Client: The target is a MarR-family regulator from Velamenicoccus archaeovorus, and the binder is a 117-residue nanobody. These are the two sequences, each numbered sequentially along the chain as shown.

Target: MSQLMPTIMRGILKRHADEVTSGEITISQYLVMEMLRRKGAMKMTQIALEMGITLPAATGLIDRLHGTKILDRLYDQDDRRVVRIHLTPKGCRLFLQLSRKREKMVKHIFGKISEEERQTYLKILRKIRDVIYEKP

Starting binder: QVQLVESGGGLVQPGGSLRLSCAASRSIVSISDMGWYRQAPGKERESVASHTRGGGRLYADSVKGRFTISRDNAKNTVYLQMNSLKPEDTAVYYCTTLYDDDGEPSWGQGTQVTVSS

The predicted pose of the binder on its target:
């Protein structure tokens, strides 16, 4: 049903804010940390593109995380004008702590689903993905 | 758990050079972001240089053009070549690793660099 997915998404986002980030950082800041952990150091333009936000908005997010020493700005050896955003050891530790809380939240939400149900759900998701990316 | 051991620190005159080494206890240097941090007396620990998994070499503004980070994957070691040293470079230098395994960031014990007349 068309209303079920938005309702589920809002519920998951609210639980994430309440249980995972808990006012320590915003969800957007958490997502930036996740990208940096996964992809390594990134240019500000890449962060803005992947977040789907403007460059000034990405800069604001990064400035706040930089002020708490969760991120560093470092300069490329070959091109001094290139700045890359780098997750610090403090930031990495914080992200890992938050990631463990997220895993607990996910386990709680989906812990009522059997392995059989989980596999059926994955199968349905793959079918939906194939329809979405199928040529008309 | 990764063990990191820094070496190569010492006393040097302004304008001098030192080469720091960081040996890792596991073959992790090629698959991890490796970094050098420093902490001067009475100051907070600050980033100096990073060697990314993808081979990028990044530097703090205060050391660019003077310091060079490199790695030797066969020796599982990261280096920091420090040239044109200044008194403000005096600090304990720490090696650290940030890799995509489930481990927390690792720190070495640090090596003292003193730049003084």
């Amino acid at each position: 049903m068309s209303q079920l997915m938005p309702t589920i998404m809002r519920g998951i986002l609210k639980r994430h804010a309440d249980e995972v980030t808990s006012g320590e950082i915003t969800i957007s800041q958490y997502l930036v940390m996740e990208m940096l952990r996964r992809k390594g150091a990134m240019k500000m333009t890449q962060i803005a593109l992947e977040m789907g936000i403007t460059l000034p908005a990405a800069t604001g997010l990064i400035d706040r995380l930089h002020g708490t020493k969760i991120l560093d700005r470092l300069y490329d050896q070959d091109d001094r004008r290139v700045v890359r955003i780098h997750l610090t050891p403090k930031g990495c530790r914080l992200f890992l702590q938050l990631s463990r809380k997220r895993e607990k939240m996910v386990k709680h939400i989906f812990g009522k689903i059997s392995e059989e149900e989980r596999q059926t759900y994955l199968k349905i998701l793959r079918k939906i993905r194939d329809v979405i990316y199928e040529k008309p | 758990q990764v063990q990191l051991v820094e070496s190569g620190g010492g006393l040097v005159q302004p304008g001098g050079s030192l080469r720091l080494s960081c040996a890792a206890s596991r073959s992790i240097v090629s698959i991890s972001d490796m970094g050098w941090y420093r902490q001067a007396p009475g100051k907070e620990r600050e980033s100096v240089a990073s060697h990314t998994r993808g081979g990028g070499r990044l530097y703090a503004d205060s050391v660019k053009g003077r310091f060079t980070i490199s790695r030797d994957n066969a020796k599982n070691t990261v280096y920091l070549q420090m040239n044109s040293l200044k008194p403000e470079d005096t600090a304990v230098y720490y090696c650290t690793t940030l890799y995509d395994d489930d481990g927390e960031p690792s720190w070495g014990q640090g090596t003292q660099v003193t730049v003084s007349s």

How does the starting design sit?

Consultant: MarR-family proteins are bacterial transcription regulators that bind DNA. In the modelled complex, the nanobody's CDR2 runs beside a target strand. Binder Tyr59 pairs backbone to backbone with target Tyr75, binder Arg57 does the same with Gln77 in a loop, and binder Leu58 covers Leu74, Tyr75, Asp76 and Arg84. CDR3 lies over a target helix: Thr96, Leu98 and Pro105 meet Pro89, and Glu104 forms salt bridges with Arg93 and Arg100. All of this, structures and outcomes alike, is computed; no experiment stands behind it.

Client: The first step is Y99N, in CDR3. What does it do?

Consultant: It brings a predicted loss, so the template stays as it is. Tyr99 had a backbone hydrogen bond to target Arg37. Asn99 only grazes Leu36, Arg37, Gly40 and Ala41, and new hydrogen bonds from binder Ser47 to Asp72 and His86 don't make up for it. Asparagine is smaller and not aromatic, which may be the cost.

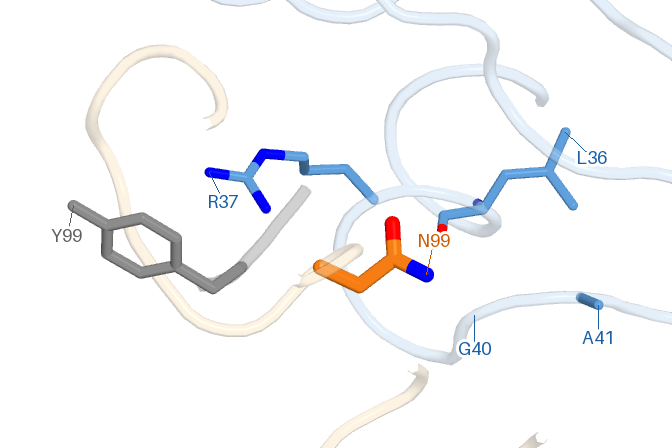
Close-up of Y99N, with the old side chain in gray, the new one in orange and target residues Leu36, Arg37, Gly40 and Ala41 in blue. In every panel, a dashed line is a polar contact in that particular model; the description keeps to bonds found in a majority of the models.

Client: Next, D33Y in CDR1?

Consultant: A large predicted loss, and the swap is dropped. Asp33 sits lightly against target Gly40 and Ala41, whereas the model can't place Tyr33 with any confidence. Tyrosine is much bulkier and lacks the acid's charge, so it probably suits this spot poorly.

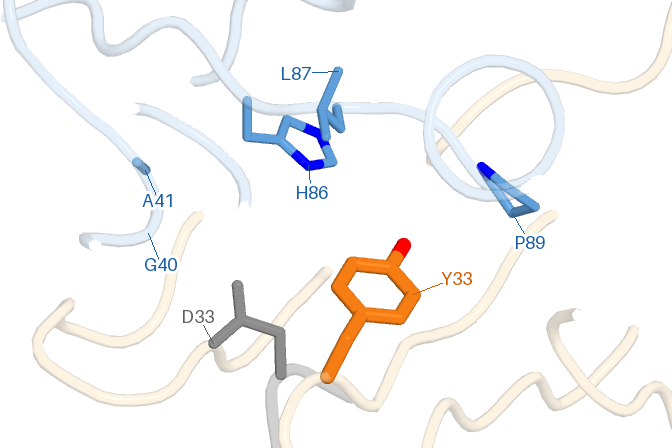
Close-up of D33Y near target residues Gly40, Ala41, His86, Leu87 and Pro89.

Client: And L58P, in CDR2?

Consultant: The predicted loss is large, and the template keeps its leucine. Leu58 lies across target Leu74, Tyr75, Asp76 and Arg84; with proline, the model loses its grip on how the residue sits. Proline is smaller and more rigid, so it likely can't cover the same patch.

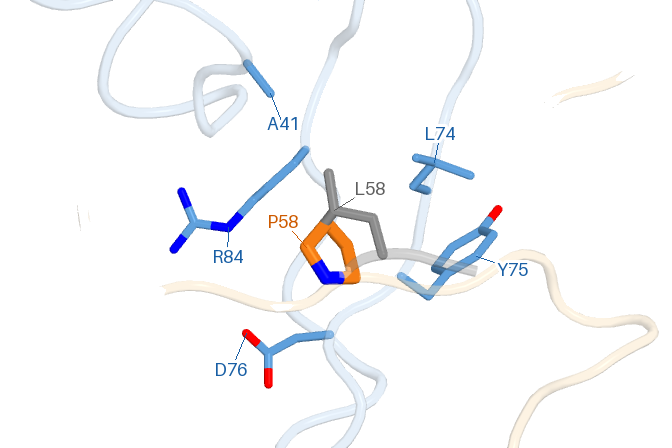
Close-up of L58P beside target residues Ala41, Leu74, Tyr75, Asp76 and Arg84.

Client: The next step pairs two swaps, L58F in CDR2 and L98H in CDR3.

Consultant: Together they give a large predicted loss, so neither is kept. Leu58 covers the strand residues just described, and Leu98 rests on target Thr88, Pro89 and Cys92. Neither replacement is placed reliably. Phenylalanine is bulkier and histidine more polar than leucine, and either could be to blame; the pair can't be split.

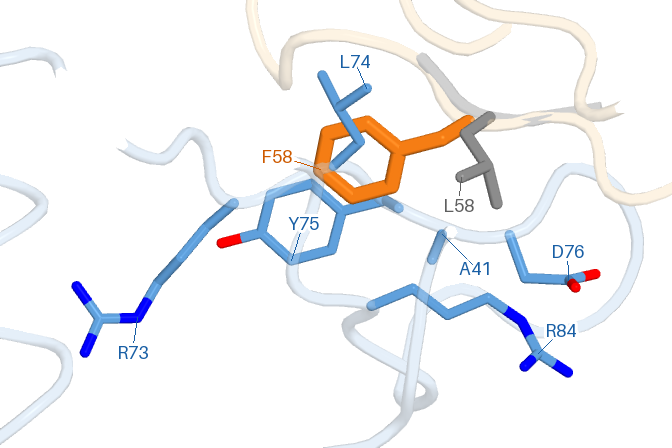
Close-up of L58F, laid onto the earlier design's pose, with target residues Ala41, Arg73, Leu74, Tyr75, Asp76 and Arg84.

Client: What about P105N, also in CDR3?

Consultant: Another large predicted loss, and Pro105 stays in the template. It sits against target Pro89 and Cys92, while the model has no dependable position for Asn105. A polar amide is probably a poor match for that largely nonpolar surface.

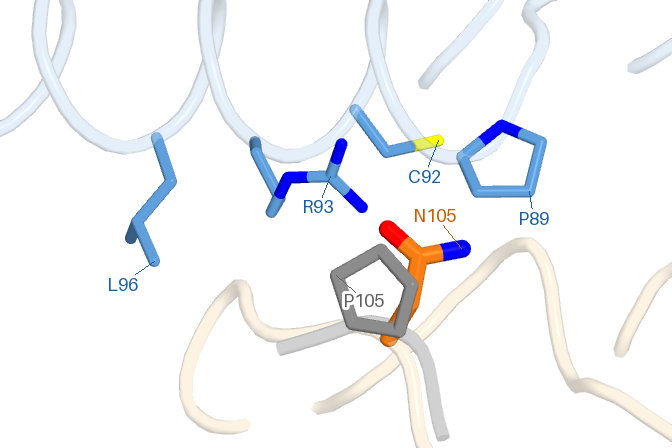
Close-up of P105N with target residues Pro89, Cys92, Arg93 and Leu96.

Client: Now L58F again, this time with P105Y.

Consultant: The model predicts a large loss here, and the template is unchanged. The old residues touch separate parts of the target: Leu58 the strand around Leu74 and Arg84, Pro105 the helix at Pro89 and Cys92. Both newcomers are larger and aromatic, and neither settles into a trustworthy position. Extra bulk is a plausible cause, but the step doesn't show which swap does the harm.

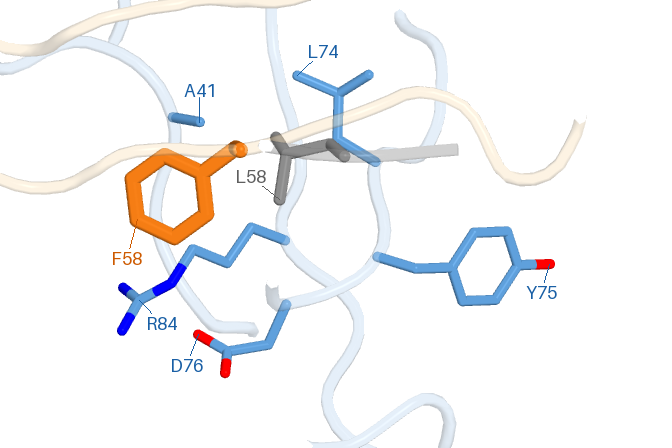
Close-up of L58F with target residues Ala41, Leu74, Tyr75, Asp76 and Arg84.

Client: Then D33F in CDR1 together with T96I in CDR3?

Consultant: A large predicted loss again, so both are set aside. Asp33 touches Gly40 and Ala41 only lightly, and Thr96 rests on Pro89; the replacements have no reliable placement. Phenylalanine, like the tyrosine tried at 33, is bulky and uncharged, which may explain much of this. What T96I contributes is unknown.

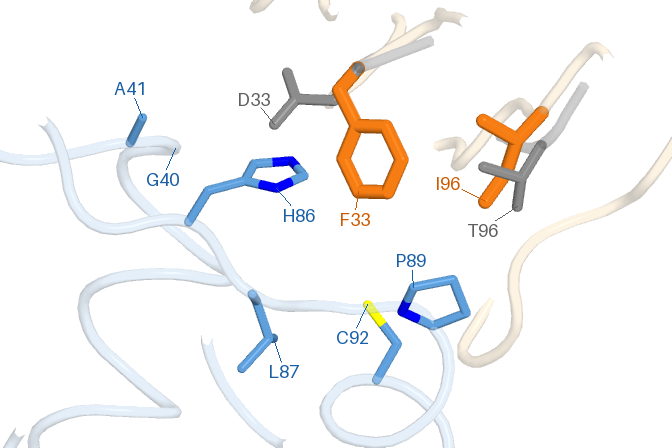
Close-up of D33F and T96I with target residues Gly40, Ala41, His86, Leu87, Pro89 and Cys92.

Client: The next swap is S50N, in CDR2.

Consultant: This one is a predicted gain, and the template now carries Asn50. Ser50 merely brushed target Leu74 and His86. Asn50 hydrogen-bonds to His86 and lies against it, probably because its longer polar side chain reaches further. Ser47 also gains a hydrogen bond to Asp72, while the Tyr99 backbone bond to Arg37 disappears.

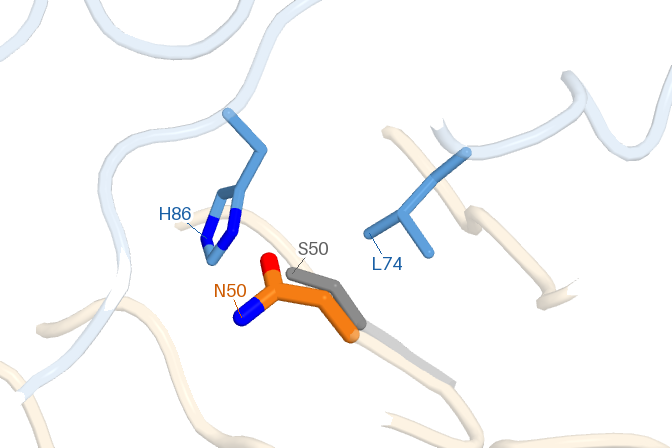
Close-up of S50N with target residues Leu74 and His86.

Client: With that template, Y99N is tried a second time.

Consultant: It is a predicted loss here too, and Tyr99 remains. The contacts alone don't explain it: Tyr99 now only skims target Arg37, and Asn99 actually forms a backbone hydrogen bond there. As before, the missing aromatic bulk may matter more than that one bond.

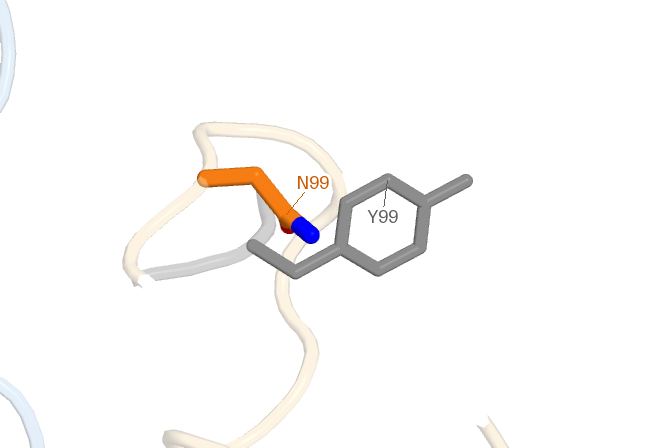
Close-up of Y99N, where no target residue is near enough to be drawn.

Client: Next come N50S, which returns position 50 to serine, and D100Y in CDR3.

Consultant: The pair gives a predicted loss, so the template keeps Asn50 and Asp100. Ser50 gives up the hydrogen bond to target His86 and just grazes Leu74. Asp100 had a salt bridge with Arg37, but Tyr100 finds no lasting partner. Losing a negative charge beside an arginine could well hurt, as could the shorter side chain at 50; the two effects aren't separated.

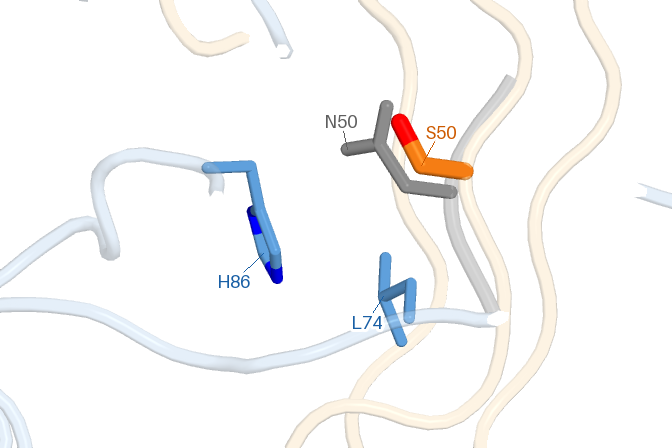
Close-up of N50S with target residues Leu74 and His86.

Client: And T96E, in CDR3?

Consultant: That is a large predicted loss, and Thr96 stays. Threonine sits against target Pro89, but the model is unsure where Glu96 goes. A charged side chain is probably unwelcome against a nonpolar proline.

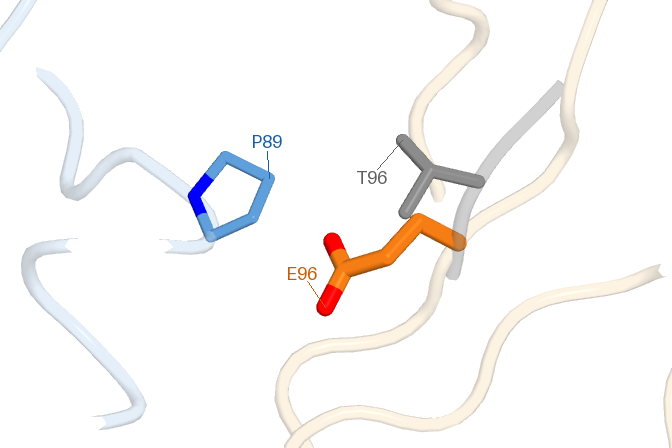
Close-up of T96E with target residue Pro89.

Client: How does R53K in CDR2 do?

Consultant: No real change is predicted, and the template keeps its arginine. Arg53 lies close to target Arg37, which has the same charge, and Lys53 makes no lasting contact. The swap preserves the positive charge, which may be why so little shifts.

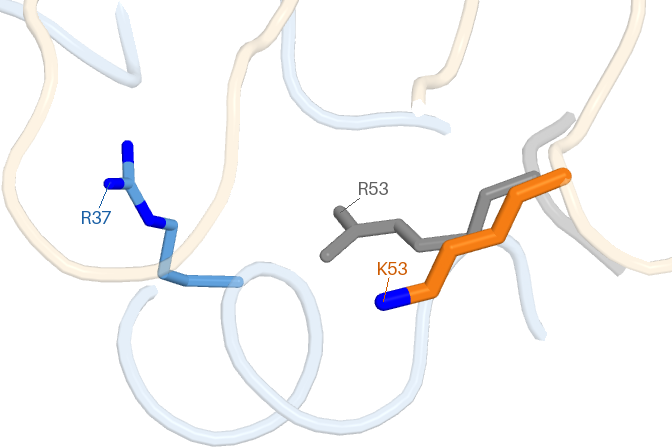
Close-up of R53K with target residue Arg37.

Client: The next step combines T52I in CDR2 with Y99F in CDR3.

Consultant: Together they bring a predicted gain, and both enter the template. Thr52 had no steady target contact, and Ile52 lightly touches Ala41 and His86. Phe99 makes a backbone hydrogen bond to Arg37, where Tyr99 had only skimmed it. Nearby, binder Asp33 now hydrogen-bonds to His86, although Asn50 and Tyr59 lose their hydrogen bonds to His86 and Gln77. Phe99 keeps the aromatic ring, which may help, but the credit can't be divided.

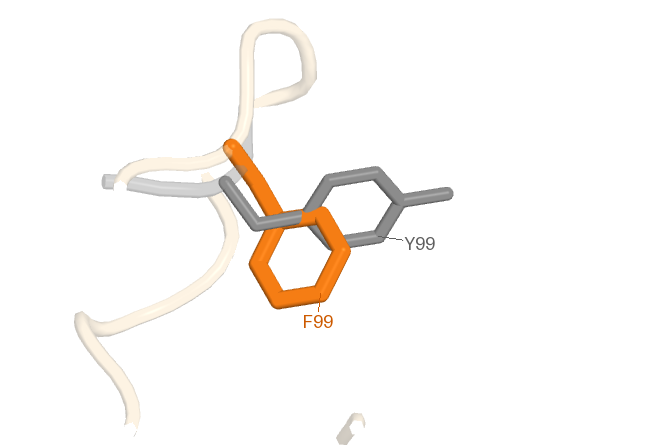
Close-up of Y99F, where no target residue is near enough to be drawn.

Client: What happens with R57P, in CDR2?

Consultant: The predicted loss is large, so Arg57 stays. Arginine pairs backbone to backbone with target Gln77, and its side chain also hydrogen-bonds to that residue. Pro57 has neither bond and only brushes Tyr75, Asp76 and Gln77. Binder Arg53 loses its contacts with Arg38, Lys39 and Gly40 as well. Proline's rigid ring likely disrupts the pairing.

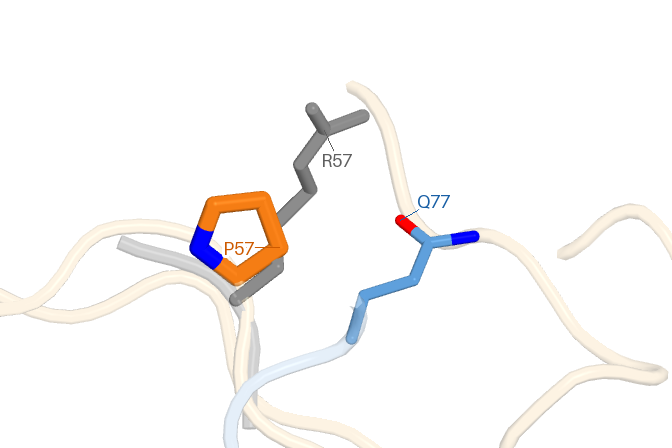
Close-up of R57P with target residue Gln77.

Client: And D33T, back in CDR1?

Consultant: It gives a predicted loss, and the template keeps Asp33. The aspartate's hydrogen bond to target His86 goes, leaving Thr33 with a glancing touch. Phe99 gains contact with Arg37 and Leu87, yet Arg53 again lets go of Arg38, Lys39 and Gly40. Threonine is polar but uncharged, so the acid itself may be what matters here.

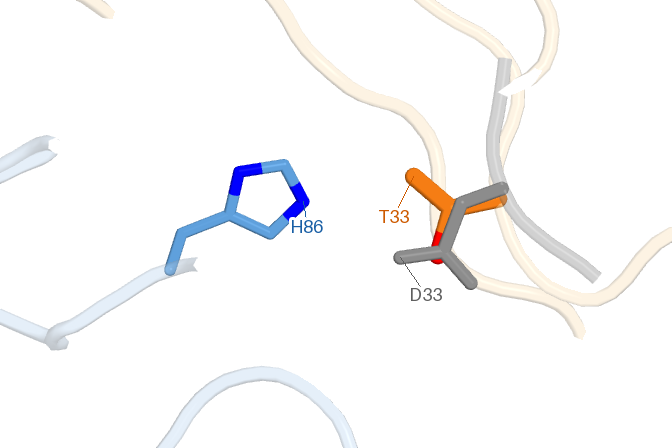
Close-up of D33T with target residue His86.

Client: Next door is S32L.

Consultant: This is a predicted loss as well, and Ser32 is retained. Serine makes no steady target contact, and Leu32 just grazes Arg37. The damage shows elsewhere: gone are the Asp33 hydrogen bond to His86, the Phe99 backbone bond to Arg37 and the Glu104 salt bridge with Arg100. A larger, greasy side chain may be disturbing its neighbours.

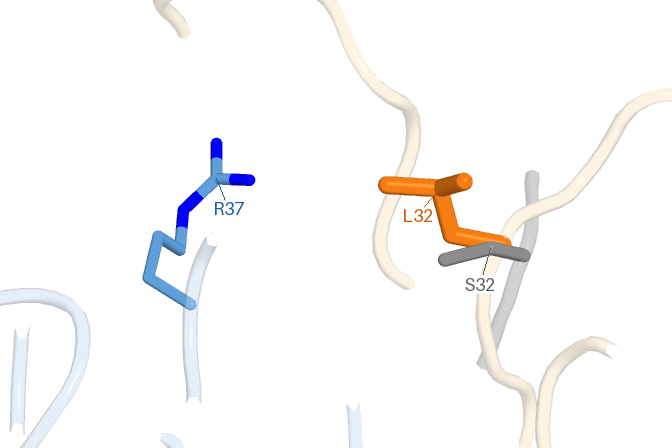
Close-up of S32L with target residue Arg37.

Client: Then R57G, at the position where proline was tried?

Consultant: A predicted loss, though smaller than proline's, and Arg57 stays. Gly57 keeps the backbone pairing with target Gln77 but has no side chain to lie against it, and Arg53's contacts with Arg38, Lys39 and Gly40 vanish. It seems that both the backbone pairing and the long side chain contribute.

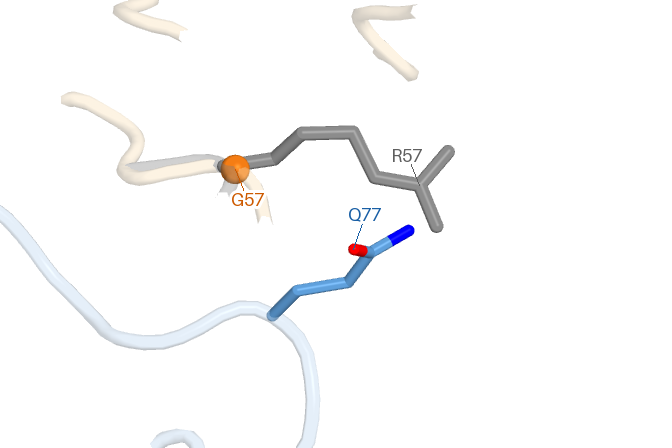
Close-up of R57G with target residue Gln77.

Client: And L98I, in CDR3?

Consultant: A predicted gain, so Ile98 joins the template. Leu98 sat on target Pro89 and Cys92; Ile98 sits on His86 and Pro89. Around it, Phe99 now leans on Arg37 and His86, and Asp33 presses closer to His86. Arg53 gives up Lys39 and Gly40, so those contacts aren't decisive by themselves. Isoleucine is as greasy as leucine but differently shaped, which may let the neighbours settle better.

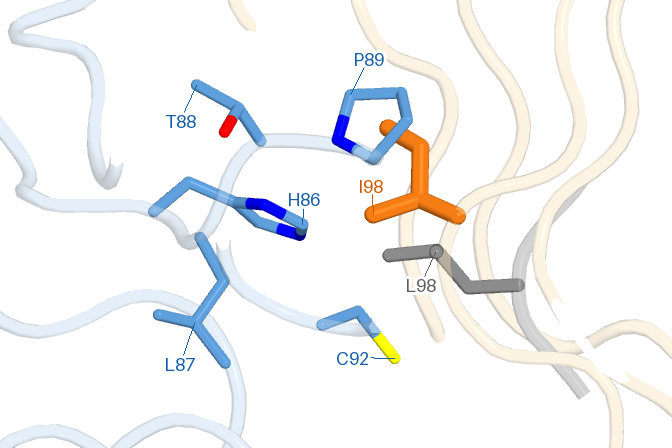
Close-up of L98I with target residues His86, Leu87, Thr88, Pro89 and Cys92.

Client: Which design is the overall best, and how does it compare with the start?

Consultant: It is the current template, carrying S50N, T52I, L98I and Y99F, with a large predicted gain over the starting design.

Final binder: QVQLVESGGGLVQPGGSLRLSCAASRSIVSISDMGWYRQAPGKERESVANHIRGGGRLYADSVKGRFTISRDNAKNTVYLQMNSLKPEDTAVYYCTTIFDDDGEPSWGQGTQVTVSS

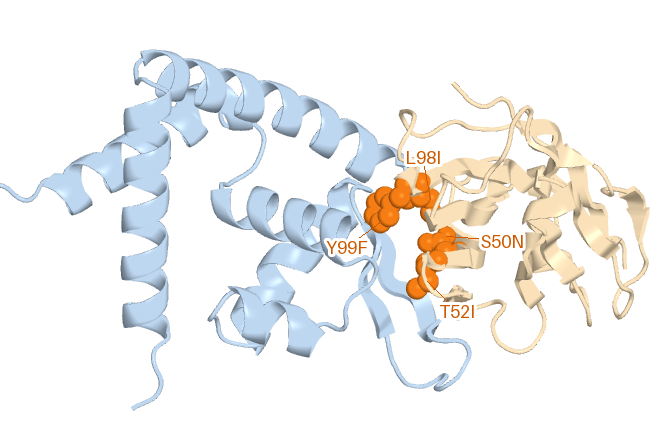
The whole final complex, with the target in pale blue, the binder in pale orange and the side chains that differ from the start as orange spheres.

Client: So what does this target want from a binder?

Consultant: The predictions favor a greasy CDR3 surface over target Pro89 and Cys92, with acids at its edges. Proline suits position 105 and isoleucine 98. Threonine holds at 96, where glutamate fares badly. Position 99 favors an aromatic: asparagine loses there twice, while phenylalanine's gain came alongside T52I. Glu104 meets Arg93 and Arg100, a sensible use of negative charge, though no swap tests it directly.

In CDR2, leucine at 58 covers the strand, and arginine at 57 serves Gln77 through both backbone and side chain. Asparagine at 50 beats serine, even though its hydrogen bond to His86 doesn't last into the final design. Position 53 tolerates lysine. In CDR1, aspartate at 33 is favored beside His86, with a small serine next to it at 32.

What to avoid: proline at 57 or 58, tyrosine at 33, leucine at 32, and polar or charged side chains facing Pro89. Phenylalanine at 58 or 33, histidine at 98, isoleucine at 96 and tyrosine at 100 or 105 look doubtful too, but each was only tried in a pair, so the case against them is weaker. Whether any of these designs truly binds is still unknown.